# Reshaping an antibody against the cation-independent mannose-6-phosphate receptor

The target was a domain of the cation-independent mannose-6-phosphate receptor: LLCGVSDGKQRFDLSALARHSELEQNWEAVDGSQREAEKKHFFINICHRVLQTGQARGCPEDAAVCAVDKNGSKNLGRFISSPTREKGNIQLSYSDGDECGGGQKIITNITLMCKPGDLESAPVLTTSRADGCFYEFEWRTAAACVL

The starting binder was an antibody Fv: VH: QVQLVQSGAEVKKPGASVKVSCKAFGYTFTDYYLHWVRQAPGQGLEWVGWINPNSGRTNYAQKFKGRVTMTRDTSISTAYMELSRLRSDDTAVYYCARDEGYSYGFFDYWGQGTMVTVSS VL: DIQMTQSPSSVSASVGDRVTIACRASQSIRSYLNWYQQRPGKAPQLLIYAASSLQSGVPSRFSGSGSGTDFTLTINSLQPEDFATYYCQQDYRIPYTFGGGTKLEIK

Predicted structure:
């Protein structure tokens, strides 16, 4: 698996966003549409499974995105496909998550958009499908810029 | 009132298996992770693993992977820990303990413990 | 794995004394540190979570402090029921690990 994409002319590398060490922290997002006691927290890694530290310490070992709420944690997808180019952006598709009904497994897409000079931004939840089987995040970051 | 009640003491020979139960009272069983922690006689505490009673998903400490299986029956609010291929150094009191909430990792209520003795 | 080292391994003290127990982690665990009391023949009971937060029902003579790698449990004005073994435990990452314990004995 690669943590980048190349079309022969342009190269992209997401490795700066990967978190490998327990001294680092997973990237986080919150579904702010719910009351404080029922908020769902998302722990996200790039090209790597989530670090099982802090509030993510109960996450499934193989999750690249993990949702945590009062009912426990869920695997929202695994890093088993390399990133791709999508209309000038980079898409990372995490698949084969937990079962979500009808024989389906959860998929999470992250769309990374170039924003020069900004490595401290965060992913933002943009889609949470009602059947619980699909999630989308958008992320404006310098890491998504051409090398 | 939250309470965890464990099955009684067990004496086993090396190579056998043991299955310890932990029945939950006074709270919604599926809302809290349950952990298993053991304590050899005169020794400190050792984390074995957790189970999410809602999903059945587990996570085991590396030294127990391959020998431990944690399960639950939500219809009777009961968790189980089975440890196989027992050795004399598995002799310990085994506790179930409730995680406060969703996997916070601190244990607000503990069962009374189940002594498992492994001797030839 | 994160190693948790407690000191001292035992301490003798009298009712009314102030006792301090130290716990050190082999790497930073931020404030993900808990303290338990275990009386002889009983299961452990949670005293302190998140380094300094007092569990409901625990007397205010117990307090916790520290962050990073160095943590302290303090018992002010020791009572007869406080003679027990105390354990620190990190919940920063799995496997969760405990200190070796500190036995507090009556003098």

The site comprised target strand residues H41, F43 and V68 and neighboring loops, chiefly E22 to Q25, Q52 to C59 and D69 to G72. Numbering is sequential along each chain, with antibody residues labeled heavy or light. All structures and effects on binding described here came from computation, not experiment. The starting antibody, the first running best, could not be placed reliably on the target.

## Heavy CDR2 and light CDR1

The first mutant changed heavy N to K at position 59 and light R to S at position 30, neither with known contacts. It ranked as poorly as the start and had no dependable pose.

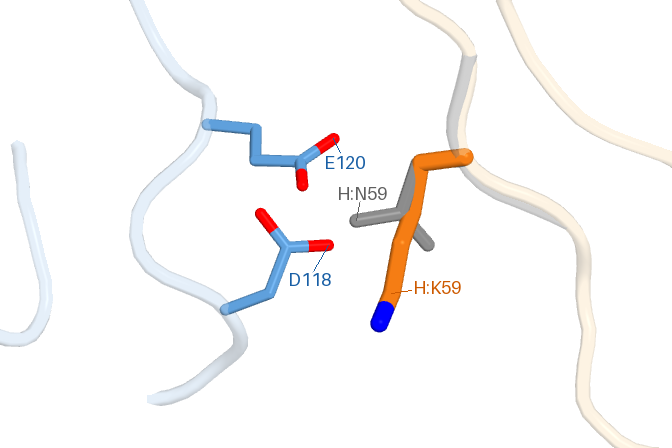
Heavy N to K at position 59 is shown with target D118 and E120, the old side chain in gray, the new in orange and target residues in blue. Here and below, any dashes link polar atoms that lie close in one sampled model; a bond that most other predictions lack is treated as absent in the text.

The next paired heavy R to Y at position 57 with light R to S at position 30. The ranking stayed just as low, and the placement uncertain.

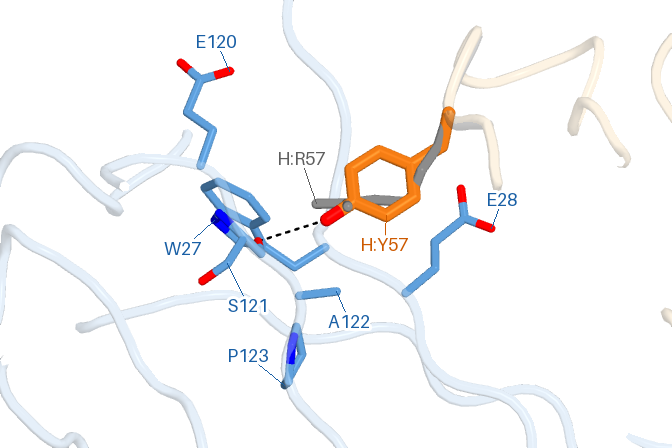
Heavy R to Y at position 57 is shown with target W27, E28 and E120.

## The CDR3 loops and their neighbors

Another combined heavy R to G at position 57 with light R to S at position 30 and D to S at position 91. It ranked no better, again without trustworthy contacts.

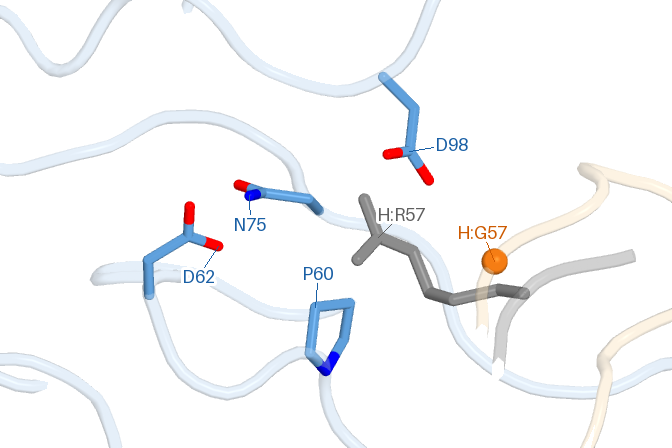
Heavy R to G at position 57 is shown with target P60, D62, N75 and D98.

Light D to S at position 91 was then paired with heavy S to D at position 103. This mutant was predicted to strengthen binding greatly and became the running best. Heavy D103 hydrogen-bonded to target Q55, and both new residues made backbone hydrogen bonds with target R57. Removing the light-chain acid had not sufficed in the previous mutant, suggesting that heavy D103 contributed, although neither substitution was tested alone.

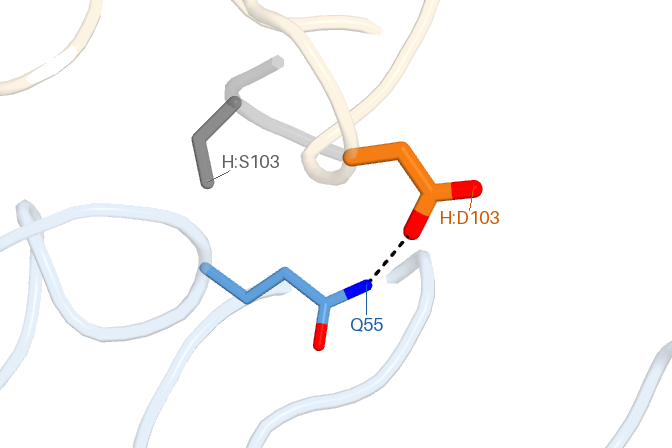
Heavy S to D at position 103 is shown with target Q55.

The next mutant changed heavy R to G at position 57, which had formed a salt bridge with target D98, and heavy D to S at position 103, the partner of target Q55 and R57. It ranked far worse. No reliable pose remained, perhaps because two polar anchors changed together.

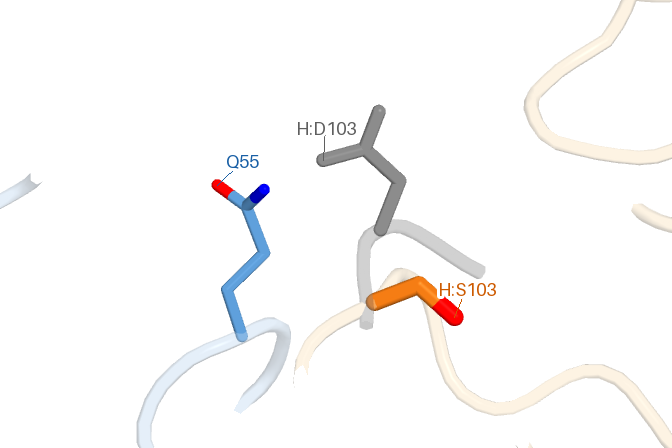
Heavy D to S at position 103 is shown with target Q55.

Those two substitutions were repeated with light R to Y at position 30, where arginine had touched and hydrogen-bonded to target Q25. The combination was predicted to be very harmful. The aromatic ring did not restore a definite placement.

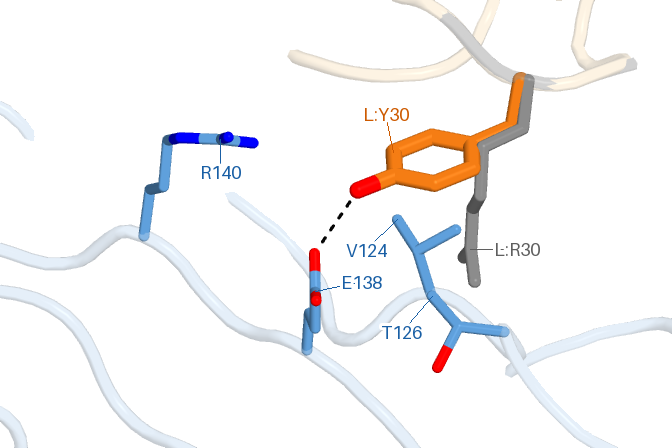
Light R to Y at position 30 is shown with target V124, T126, E138 and R140.

Heavy D to S at position 103 next accompanied light R to S at position 30, altering the partners of target Q55, R57 and Q25. Binding was predicted to weaken sharply. The pose became uncertain even with heavy R57 intact, implicating the shared loss of heavy D103 in this background.

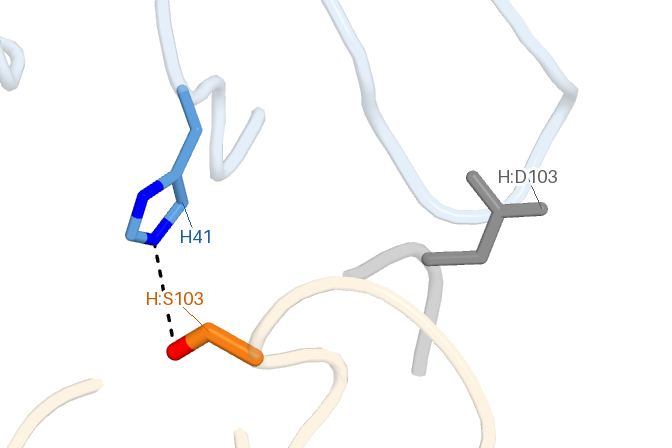
Heavy D to S at position 103 is shown with target H41.

A broader mutant changed heavy W to L at position 50 and Y to D at position 104, plus light S to Y at position 91 and R to H at position 93. Respectively, the old residues had rested on target G58, grazed target R57, hydrogen-bonded to that arginine and formed a salt bridge with target E22. It ranked far worse and could not be placed reliably. Lost packing, lost charge pairing or crowding near target R57 could each have been responsible.

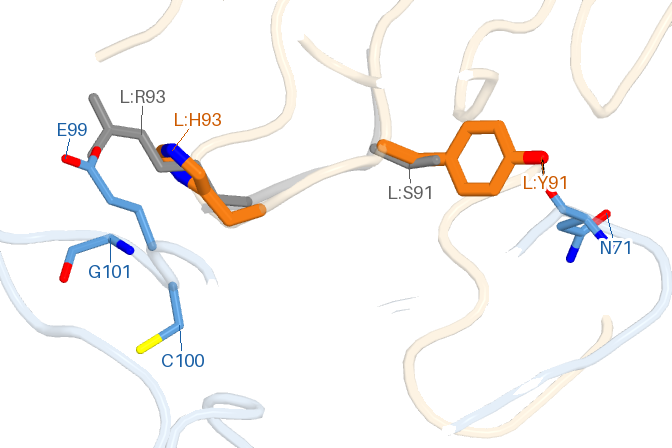
Light R to H at position 93 and S to Y at position 91 are shown with target N71, E99, C100 and G101.

## Heavy CDR2 and CDR3

The next heavy-chain substitutions were R to G at position 57, N to Y at position 59, D to E at position 99, E to P at position 100 and G to W at position 101. Heavy R57 had paired with target D98 and heavy G101 had brushed target R57; the others lacked steady contacts. The mutant ranked better and became the running best.

Heavy E99 formed a salt bridge with target R57, plausibly because glutamate reaches farther than aspartate. Heavy W101 lay against target D69 and K70, supplying surface that glycine lacks. The other new residues made no lasting contact. Elsewhere, heavy N54 gained a hydrogen bond to target N71, and heavy D103 now bonded to target Q55 through backbone. No single substitution could be credited.

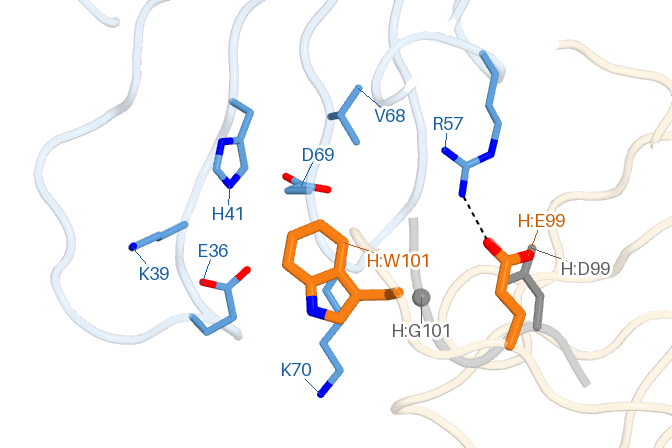
Heavy G to W at position 101 and D to E at position 99 are shown with target R57, D69 and K70.

Heavy N to D at position 54 and D to S at position 103 then altered the partners of target N71, Q55 and R57. The pair was predicted to weaken binding greatly, and no dependable pose survived. Aspartate's side chain cannot donate a hydrogen bond as asparagine's does, which may have mattered, but the serine could also have contributed.

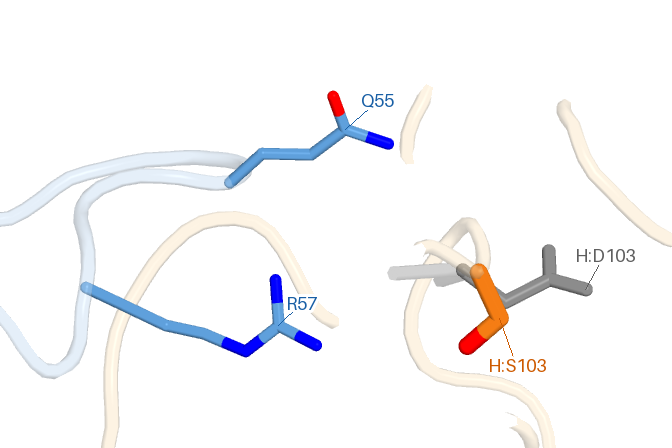
Heavy D to S at position 103 is shown with target Q55 and R57.

Another mutant changed heavy Y to R at position 59, K to Q at framework position 65 and D to T at position 103. Only the aspartate had made steady contacts, with target Q55 and R57. The set was predicted to be harmless but no improvement, so the running best stood. Heavy T103 kept both backbone hydrogen bonds, and heavy R59 bonded to the backbone of target G58 and C59. That gain may have been offset as heavy Y102 left target F43.

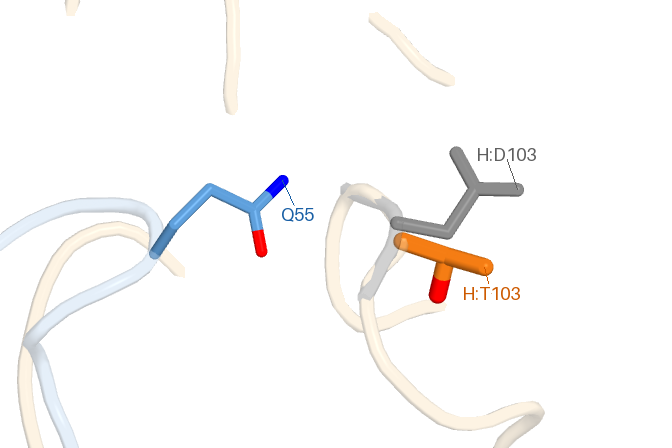
Heavy D to T at position 103 is shown with target Q55.

## Around target G54 and K70

Next came heavy N to Q at position 52, D to F at position 103 and G to L at position 105, with light Y to Q at position 32 and Y to L at position 92. Heavy N52 had bonded to the backbone of target K70, heavy D103 had engaged target Q55 and R57, and heavy G105 had grazed that arginine. Both light tyrosines had covered target G54, with light Y92 also contacting target T53 and E22. The mutant ranked far worse, with no credible placement. Added bulk in heavy CDR3 and lost aromatic packing were both plausible causes.

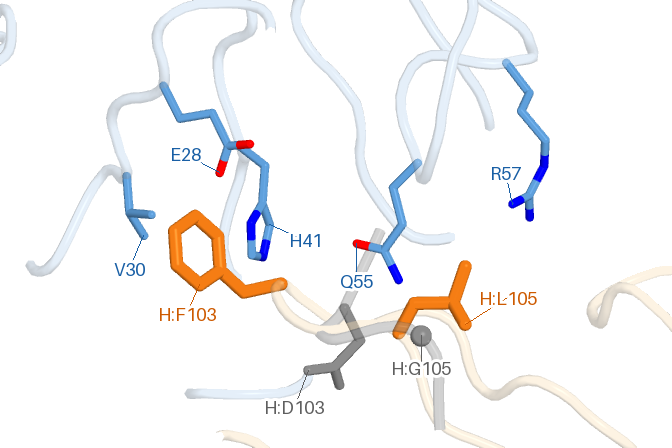
Heavy D to F at position 103 and G to L at position 105 are shown with target H41, Q55 and R57.

A related mutant changed heavy N to S at position 52, with light Y to T at position 32, Y to K at position 92 and I to Q at position 94. These residues had held target K70, the patch around target G54 and, through light I94, target R57. It was predicted to be very harmful and left the pose unresolved. Glycine exposes backbone on which flat rings can rest, and the polar replacements probably covered it poorly.

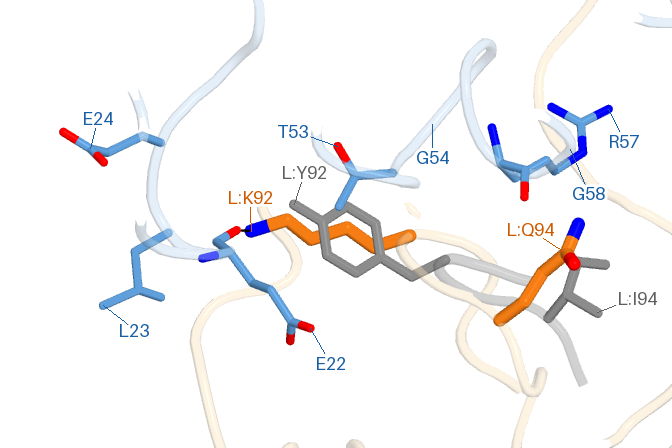
Light Y to K at position 92 and I to Q at position 94 are shown with target E22, T53, G54 and R57.

## The aromatic residues of the CDR3 loops

Heavy Y to R at position 59 and K to Q at position 65, both at sites without steady contacts, were combined with heavy W to Y at position 101, Y to W at position 102 and D to S at position 103. Heavy W101 had touched target D69 and K70; heavy Y102, target H41, F43, Q55 and V68; and heavy D103, target Q55 and R57. The combination was predicted to be helpful and became the running best.

The exchanged rings kept their positions' packing partners, while heavy Y101 and R59 bonded to the backbone of target K70 and G58, respectively. Heavy S103 preserved both backbone hydrogen bonds. Serine had accompanied earlier losses, so its tolerance here probably depended on support elsewhere, perhaps from heavy R59, which had also accompanied threonine.

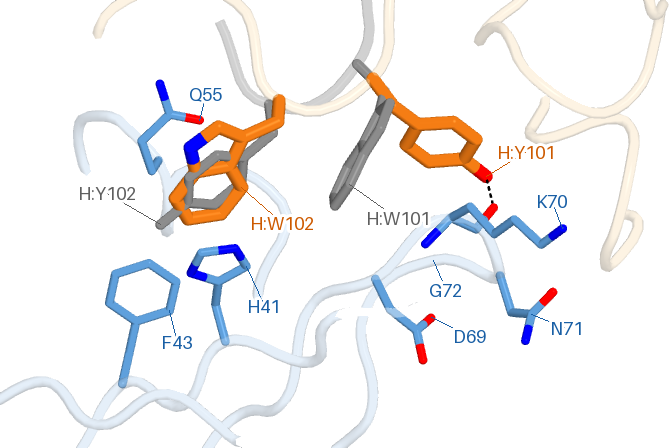
Heavy W to Y at position 101 and Y to W at position 102 are shown with target H41, F43, D69 and K70.

Heavy Y to W at position 101 and W to Y at position 102 reversed that exchange, alongside light Y to W at position 92 and R to K at position 93. Light Y92 had contacted target E22, T53 and G54, and light R93 had paired with target E22. This mutant ranked better and was kept.

Heavy W101 now also touched target H41, to which heavy Y102 regained a hydrogen bond. Light W92 lost the bond to target E22 but still covered target T53 and G54, and light K93 retained the salt bridge. The broader light-chain ring may have fitted better, but the contacts did not clearly explain the gain.

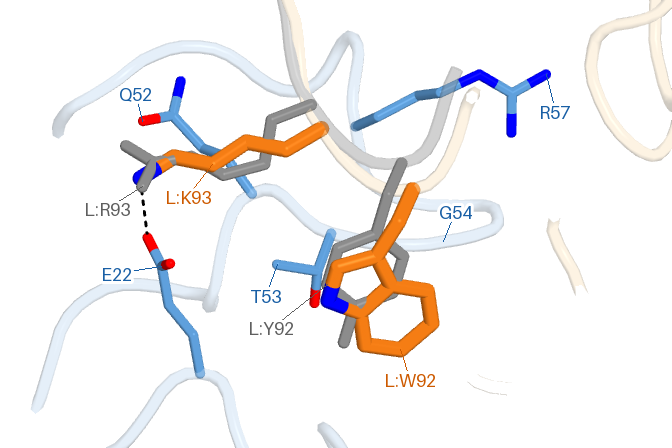
Light Y to W at position 92 and R to K at position 93 are shown with target E22, T53 and G54.

## The whole interface

That mutant was the overall best, ranking far better than the start: VH: QVQLVQSGAEVKKPGASVKVSCKAFGYTFTDYYLHWVRQAPGQGLEWVGWINPNSGGTRYAQKFQGRVTMTRDTSISTAYMELSRLRSDDTAVYYCAREPWYSYGFFDYWGQGTMVTVSS VL: DIQMTQSPSSVSASVGDRVTIACRASQSIRSYLNWYQQRPGKAPQLLIYAASSLQSGVPSRFSGSGSGTDFTLTINSLQPEDFATYYCQQSWKIPYTFGGGTKLEIK

It differed from the start in carrying heavy G57, R59, Q65, E99, P100 and W101, and light S91, W92 and K93.

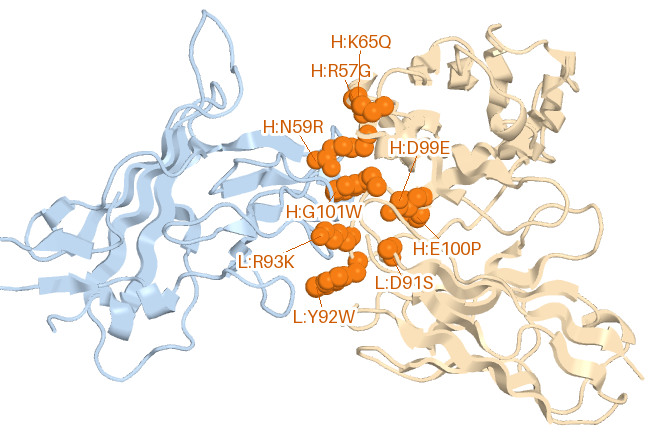
The final complex is shown with the target in pale blue, the binder in pale orange and side chains that differ from the start as orange spheres.

The predictions favored surrounding target R57 with a long acid at heavy 99, packing from light I94 and Y96, and small residues making backbone hydrogen bonds at light 91 and heavy 103. They favored aromatic rings at heavy 101 and 102 against target H41 and V68 to K70, and at light 32 and 92 over target G54. A positive charge at light 93 suited target E22, while heavy N52, N54 and R59 supplied hydrogen bonds to target backbone.

The changes to avoid, all inferred from combined substitutions, were bulk at light 91 or heavy 103 and 105, loss of the rings over target G54, and an acid at heavy 54. Serine at heavy 103 was favored only once the surrounding interface had gained other contacts.